User: The target is a DUF2283 domain-containing protein from the TACK group, possibly a single domain of it: MRVEYDRESDILYIKFRDSKIVDTRMLGEDVYVDVGEGGNFVGIEIWRASQNAILPISKDLAEELKATLERSA
The starting binder is an antibody Fv: VH: QVQLKESGPGLVAPSQSLSITCTVSGFSLTGYFGNWVRQPPEKGLEWLGMIRSDGVTEYNSALKSRLSITKDNSKSQVFLKMNSLQTDDTARYYCAMSKPHGGFEYWGQGTLVTVSA VL: NIMMTQSPSSLAVSAGEKVTMSCKSSQSVLYSPYNKNYLAWYQQKPGQSPKLLIYWASDRASGVPDRFTGSGSGTDFTLTINSVQTEDLAVYYCHQYKLPSTFGGGTKLEIK

Co-folded model of the target and the binder:
Amino acid sequence: MRVEYDRESDILYIKFRDSKIVDTRMLGEDVYVDVGEGGNFVGIEIWRASQNAILPISKDLAEELKATLERSA
Amino acid sequence: QVQLKESGPGLVAPSQSLSITCTVSGFSLTGYFGNWVRQPPEKGLEWLGMIRSDGVTEYNSALKSRLSITKDNSKSQVFLKMNSLQTDDTARYYCAMSKPHGGFEYWGQGTLVTVSA
Amino acid sequence: NIMMTQSPSSLAVSAGEKVTMSCKSSQSVLYSPYNKNYLAWYQQKPGQSPKLLIYWASDRASGVPDRFTGSGSGTDFTLTINSVQTEDLAVYYCHQYKLPSTFGGGTKLEIK
């Protein structure tokens, strides 16, 4: 599993296989799946990733760190 | 057989609004991005904006305040609305379809819109 | 916005000759997960709608003759027509489709 972020398009790409991608299909708003020959799953794209993934994950991590530090004290 | 057909008003007075309908046949609009492109007489192509397969829109930044793109997947239609028309908005208006990460694979014949008092 | 500059603005050649036209982007159009460039070429014959020739900088669209070749990387891209035919008379546009999308000004090809 490899994770790449394309800053200019704001797309977070999660690759599960090293296969040639032949199609990109919609799963939902801002979520697309990359498929290879025969419909084989290759990866997932999160579009507008800064608002859909990066900011929410960063907020959750900050809250968890704060809670962890308060317990340690 | 894939066909795209733009339907618009032809002649529009300055300061009025433009509404154009792109009707798609021969394939499912689901899974495609709907793009709008215009071409003034004797000039090049200008991208206006698009609506993704998921319904998210993107617009040409210079024109964004005047544009609205919507669609109806059940009717296989994509719509362009443009406000506050001026004479330099005179152009042939095309709809064009693309897959995610794809070029504009299908084009309509375009509809001429003339903005004249 | 990414500016697209095409050159030359026009050229004329004899049928059977090779032509090369240039397209330069003001910044990268790379989609790094695929290591491919958001670059397309269109042919617009007189009185007709644009027709997609090339996407991903070098991939030929369905039904496009193999005399049309796209190449280039980074910010410099080239459309080559090997052995130009009389029906190739058109304006050729390059297009970056990394949002927001922009077109080049076009290269007009005439056949002597």
Where do they meet?

Model: At an acidic surface of strands and loops. The heavy chain (HC) covers target D23, T24, M26, E29, D30, Y32, W47 and R48. The light chain (LC) covers target D6, E8, I11, Y13, I21 and D34, and both reach target E45. Numbering runs sequentially along each chain, not by an antibody scheme. Every structure and binding effect here is inferred by computation rather than observed.

User: What does LC K36L do?

Model: It makes a poorer predicted binder, with no reliable pose. LC K36, in CDR-L1, has no stable target contact, so contacts do not explain this. Its positive charge may help near an acidic surface. The starting design remains the current lead.

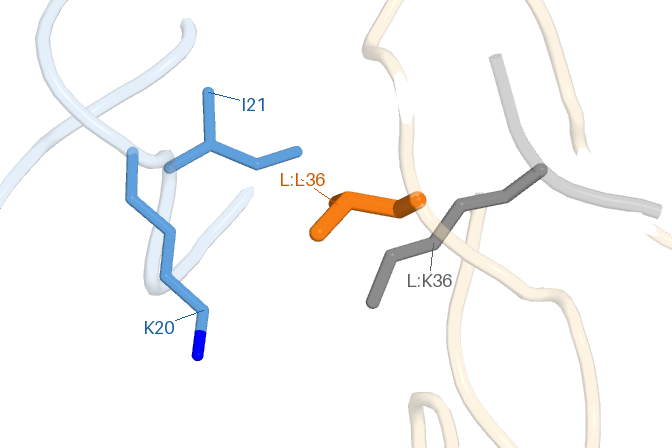
LC K36L near target K20 and I21, with the old side chain gray, the new one orange and target residues blue. Only one of the repeated predictions is pictured each time, with dashes for its possible hydrogen bonds; the discussion ignores those that don't recur across predictions.

User: What about LC Q27Y, S28E and K98R together?

Model: That is a predicted gain, and all three carry into the current lead. LC Y27 rests against target E8, which glutamine did not steadily reach. In CDR-L3, LC R98 keeps lysine's contact with target E8 and adds target S9. LC position 28 stays off the target. Fuller coverage of this loop may help, but no mutation can take sole credit.

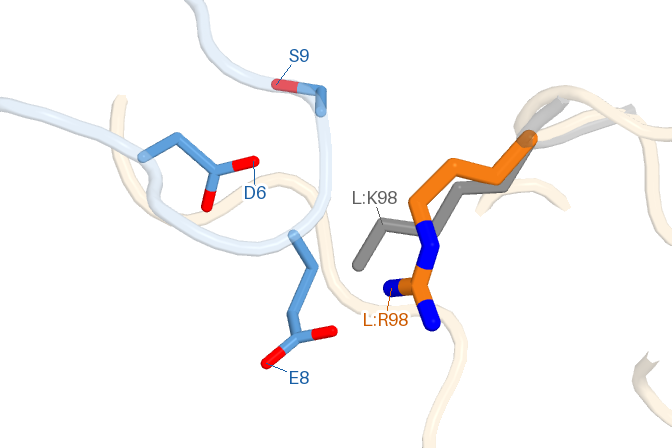
LC K98R with target D6, E8 and S9.

User: How does HC D54E with LC Y31W and R98F fare?

Model: It is a much poorer predicted binder and cannot be placed reliably. In the current lead, HC D54 of CDR-H2 hydrogen-bonds to target Y32 and the backbone of target D30, a geometry that a longer side chain could upset. Tryptophan may crowd the place of LC Y31 against target D6 and I11, and phenylalanine removes the charge beside target E8.

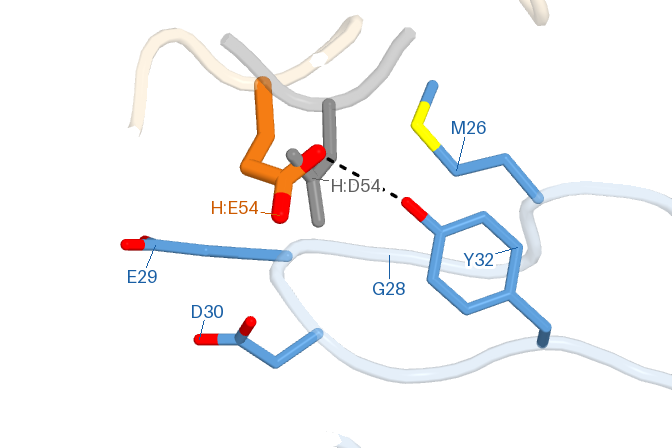
HC D54E with target M26, E29, D30 and Y32.

User: And HC R52M with LC R98T?

Model: A large predicted loss follows, and the pose becomes uncertain. HC R52 forms a salt bridge with target D30 and lies against target W47. Methionine relieves a like-charge approach to target R48 but cannot make that bridge. Threonine is probably too short to replace LC R98 at target E8 and S9.

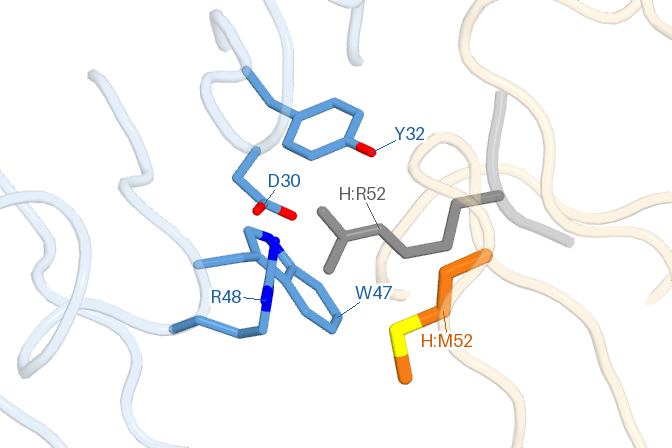
HC R52M with target D30, Y32, W47 and R48.

User: Suppose the mutations are HC R52F, HC P100F and LC Y31G.

Model: The predicted loss is large, with no dependable pose. Phenylalanine cannot pair with target D30 as HC R52 does. HC P100 sits against target T24 and Y32, and replacing it adds bulk while possibly loosening CDR-H3. Glycine removes the LC ring covering target D6 and I11. Any of these could be responsible.

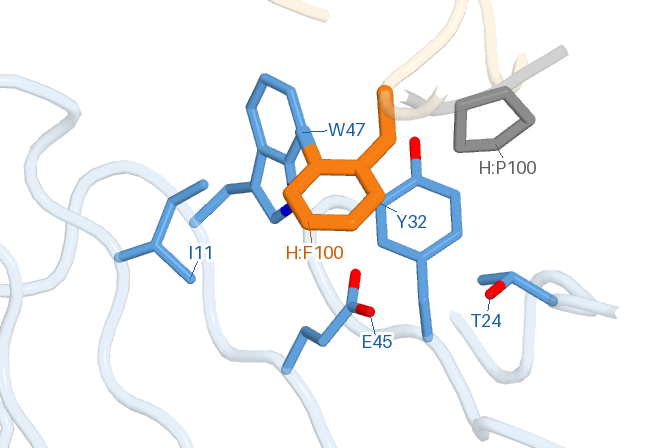
HC P100F with target T24, Y32, E45 and W47.

User: What happens with HC T30I plus LC Y31Q and S32D?

Model: This design is a far poorer predicted binder, without a settled pose. HC T30 only grazes target M26, but LC S32 hydrogen-bonds to target D6 through both backbone and side chain. Aspartate there would set acid against acid, while glutamine gives up the neighboring aromatic contact with target I11. The effects cannot be separated.

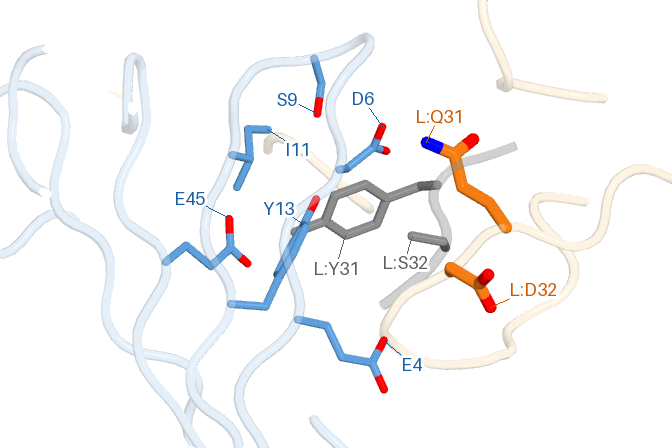
LC Y31Q and S32D with target E4, D6, I11 and Y13.

User: How about LC Y27Q, Y34K and R98K?

Model: They bring a large predicted loss and no trustworthy pose. Two restore starting residues, which makes LC Y34K the main suspect, though it is not isolated. That tyrosine lies against target Y13 and I21 and hydrogen-bonds to target T24, D34 and E45. Lysine suits the acids in charge but probably cannot reproduce the fit of the ring and hydroxyl.

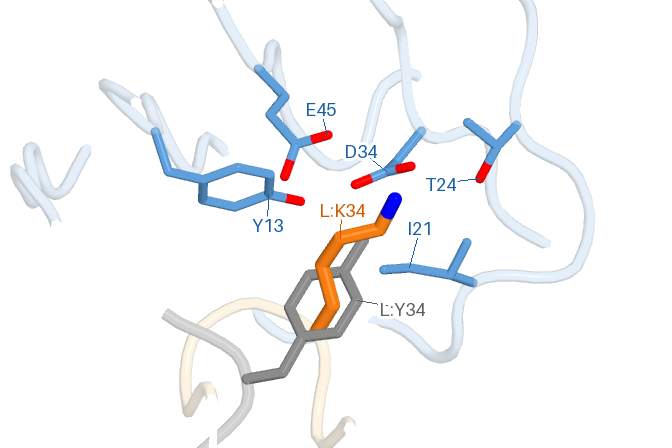
LC Y34K with target Y13, I21, T24, D34 and E45.

User: What comes of HC R52L with LC L30K?

Model: The result is a much poorer predicted binder whose placement is unresolved. LC L30 only brushes target D6, whereas HC R52L removes the salt bridge to target D30. Methionine, phenylalanine and leucine at HC 52 all accompany large predicted losses, suggesting that the charge matters, although each comes with other mutations.

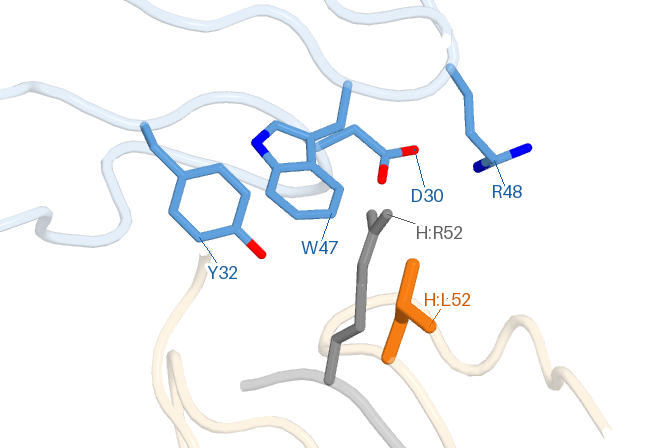
HC R52L with target D30, Y32, W47 and R48.

User: What does HC V56G do alone?

Model: It gives a predicted loss. The CDR-H2 valine nestles against target E29 and R48, while glycine makes no lasting contact. Even charged side chains have nonpolar stems, and covering them appears worthwhile here.

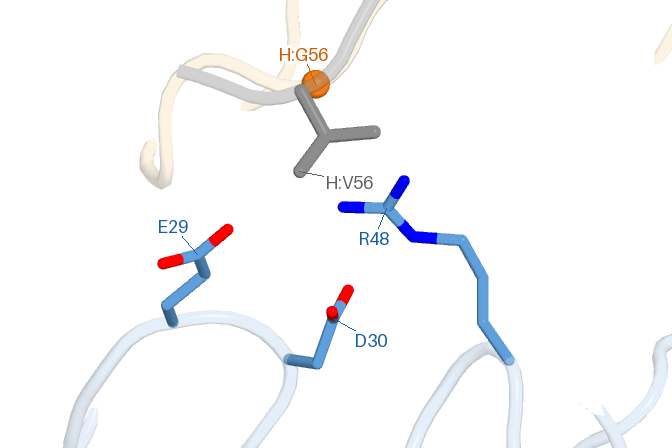
HC V56G with target E29, D30 and R48.

User: And LC L30H alone?

Model: Predicted binding is essentially unchanged. Histidine, like leucine, only skims target D6. Nearby, LC S32 gains a hydrogen bond to target E4 and LC P33 also touches that residue, but these additions bring no clear benefit. The current lead keeps leucine.

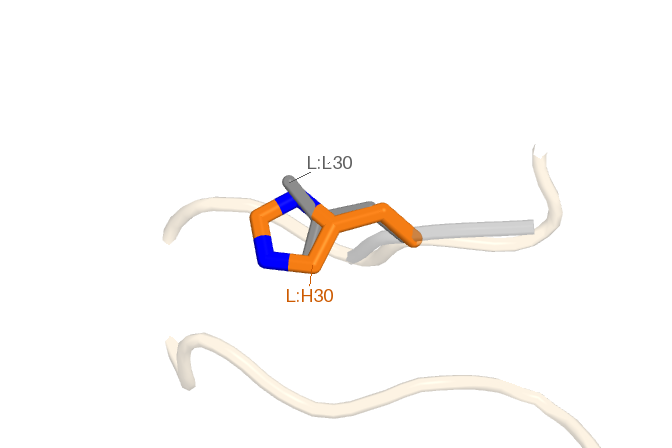
LC L30H, with no target residue close enough to be drawn.

User: What is the effect of LC Y27R?

Model: There is neither a clear predicted gain nor a loss. Arginine replaces the ring's contact with a salt bridge to target E8. The two interactions seem about equally useful, perhaps because water competes for the charges. Tyrosine stays.

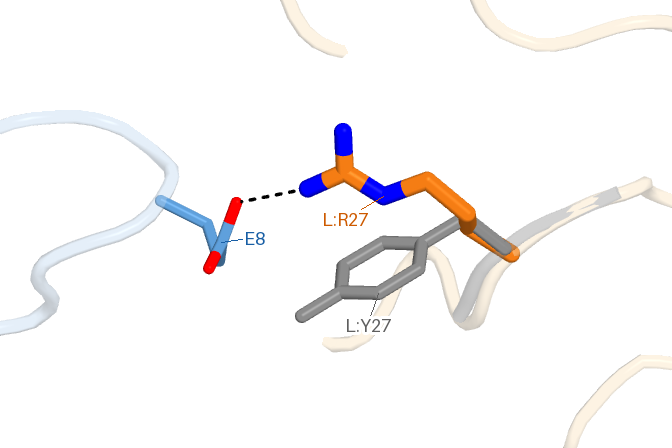
LC Y27R with target E8.

User: How do LC S32N and R98Q fare together?

Model: They make a far poorer predicted binder. LC N32 keeps the backbone hydrogen bond to target D6 but loses the one serine makes with its side chain. LC Q98 hardly reaches target E8 and no longer meets target S9. Both loosen the modelled hold on the same stretch of target, so either or both may matter.

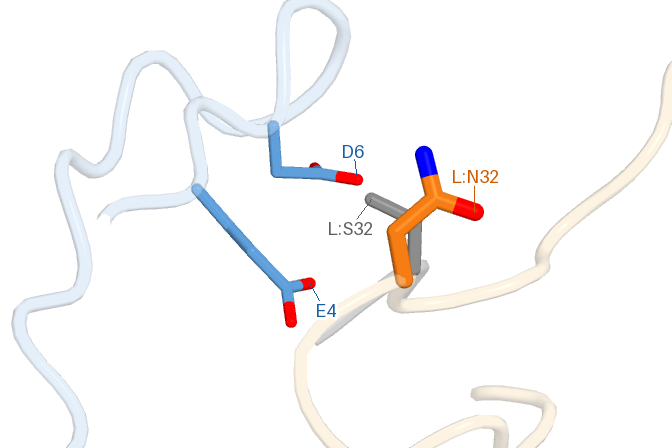
LC S32N with target E4 and D6.

User: What about HC F33L, HC V56L and LC R98Y?

Model: The combination is a large predicted loss, and no pose is convincing. HC F33, in CDR-H1, lies against target Y32 and W47, aromatic partners that leucine may fit less well. HC V56L reshapes the contact with target E29 and R48, and LC R98Y removes the charge near target E8. Their individual costs are unknown.

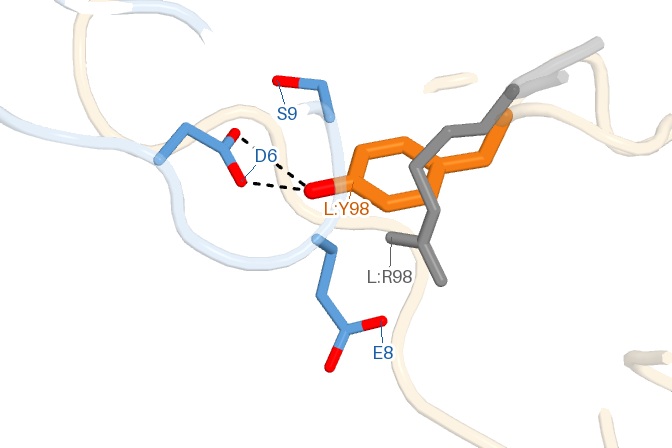
LC R98Y with target D6, E8 and S9.

User: What does HC S53N do?

Model: It yields a better predicted binder and joins the current lead. Asparagine preserves serine's hydrogen bond to target Y32 and also reaches target M26. This CDR-H2 position seems to have room for a slightly larger polar side chain, adding contact without giving up the bond.

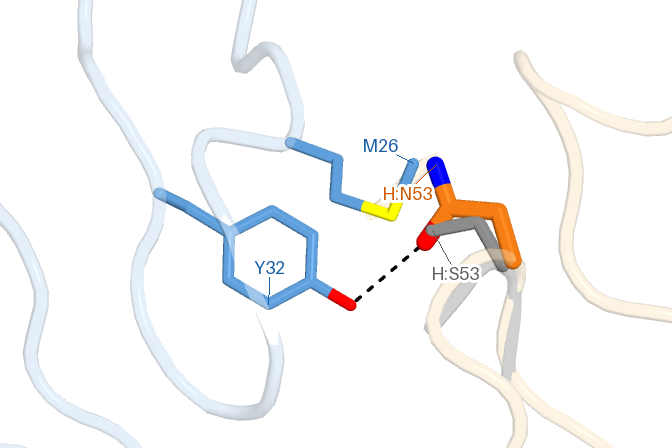
HC S53N with target M26 and Y32.

User: And HC N53S with LC L30H and L99Y?

Model: Here the predicted loss is large and the pose is in doubt. Serine at HC 53 previously lacked the contact with target M26, and LC L30H was neutral alone. LC L99 has no regular target contact, so contacts do not fully explain the size of the loss. Tyrosine might disturb the shape of CDR-L3.

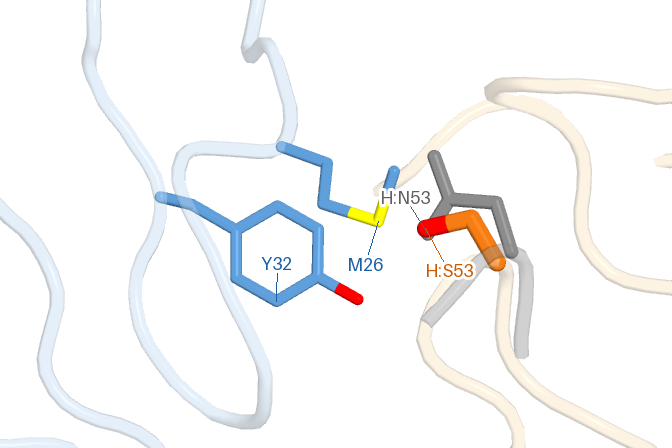
HC N53S with target M26 and Y32, the variant laid onto the earlier design's pose.

User: How does LC S32Y do?

Model: It is a poorer predicted binder. The ring leans on target E4 and D6 and the backbone hydrogen bond survives, but the side-chain bond to target D6 disappears. HC D54 also loses its close fit against target Y32. As with asparagine, a larger residue seems unable to stand in for serine's well-placed hydroxyl.

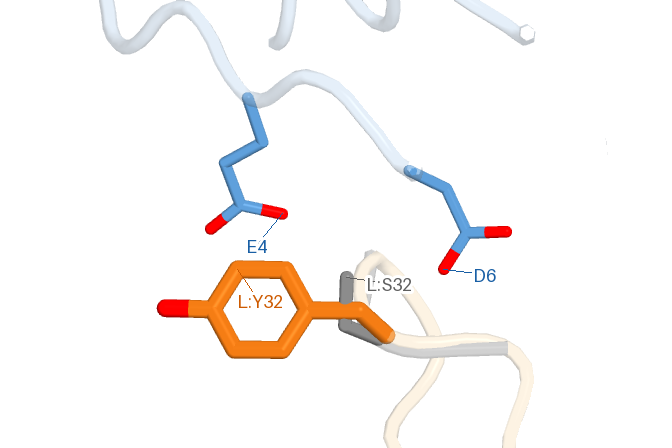
LC S32Y with target E4 and D6.

User: What about HC G31S with LC Y31F?

Model: The pair gives a predicted gain, and both enter the current lead. LC F31 covers target D6 and I11 just as tyrosine does, so the hydroxyl appears dispensable. HC position 31 stays clear of the target, while HC N53 gains closer contact with target Y32. Serine might steady CDR-H1, or phenylalanine might better suit the nonpolar target I11, but neither mutation is isolated.

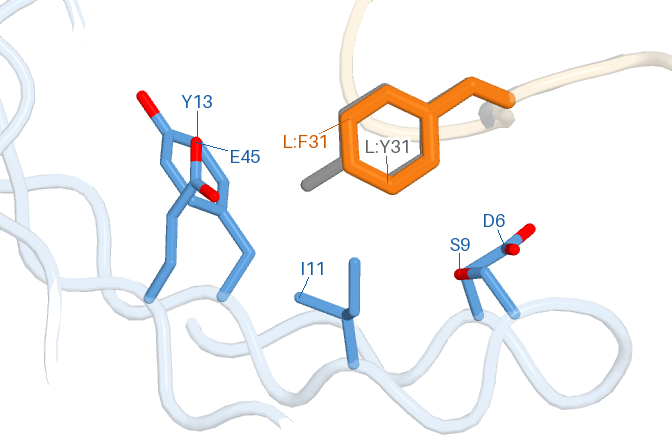
LC Y31F with target D6, I11 and Y13.

User: What happens with HC H101Y and LC Y34S?

Model: That is a much poorer predicted binder, with no credible pose. HC H101 fits against target T24, E45 and W47 and hydrogen-bonds to target E45, where tyrosine may be too long. Serine at LC 34 is probably too short to reach tyrosine's partners, target T24, D34 and E45. Both chains' bonds to target E45 are thus at risk together.

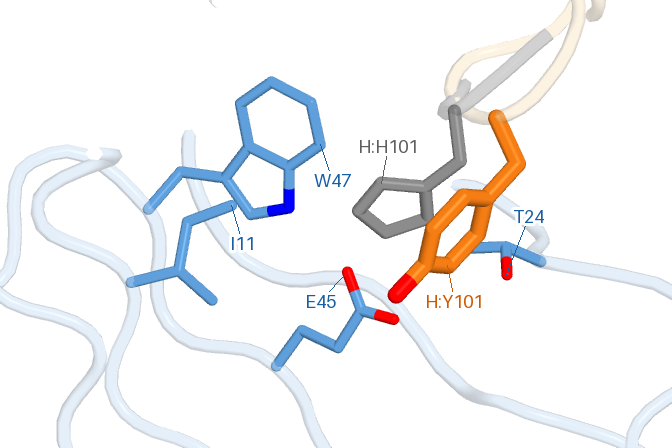
HC H101Y with target T24, E45 and W47, the variant laid onto the earlier design's pose.

User: Which design is best overall?

Model: The one carrying HC G31S and S53N with LC Q27Y, S28E, Y31F and K98R. It is a far better predicted binder than the start, with a confidently modelled interface.
Its sequence is: VH: QVQLKESGPGLVAPSQSLSITCTVSGFSLTSYFGNWVRQPPEKGLEWLGMIRNDGVTEYNSALKSRLSITKDNSKSQVFLKMNSLQTDDTARYYCAMSKPHGGFEYWGQGTLVTVSA VL: NIMMTQSPSSLAVSAGEKVTMSCKSSYEVLFSPYNKNYLAWYQQKPGQSPKLLIYWASDRASGVPDRFTGSGSGTDFTLTINSVQTEDLAVYYCHQYRLPSTFGGGTKLEIK

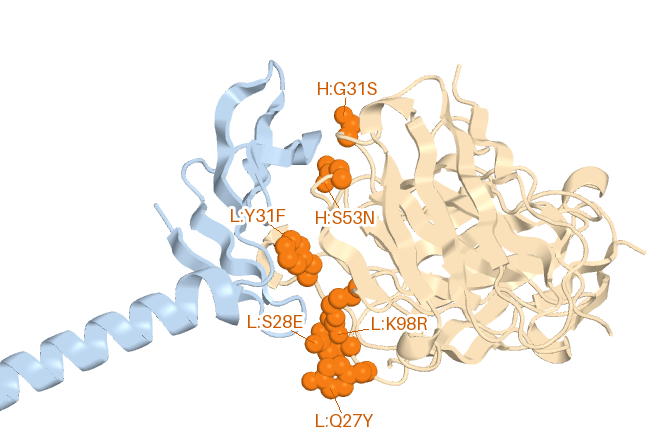
The final complex, with the target pale blue, the binder pale orange and side chains that differ from the start as orange spheres.

User: What does this target want from a binder?

Model: The predictions favor well-placed hydrogen-bond donors and positive charges at its acids, with rings over its nonpolar patches. The clearest evidence, from single mutations, supports asparagine at HC 53 for target M26 and Y32, valine over glycine at HC 56, and a small hydroxyl at LC 32 for target D6. Tyrosine and arginine serve about equally at LC 27.

Combined mutations suggest, less firmly, keeping HC R52 for target D30, HC D54 for its short hydrogen-bonding reach, HC F33 and P100 against target Y32, and HC H101 and LC Y34 around target E45. They also favor phenylalanine at LC 31 over target I11 and arginine at LC 98 beside target E8. HC K99 pairs with target D23 and LC P33 touches target D6 and Y13, but neither is varied.

The predictions argue against nonpolar replacements for HC R52 or LC K36, bulk or negative charge at LC 32, and removing the rings at LC 31 and 34. An added contact is unlikely to pay if it costs a well-placed hydrogen bond.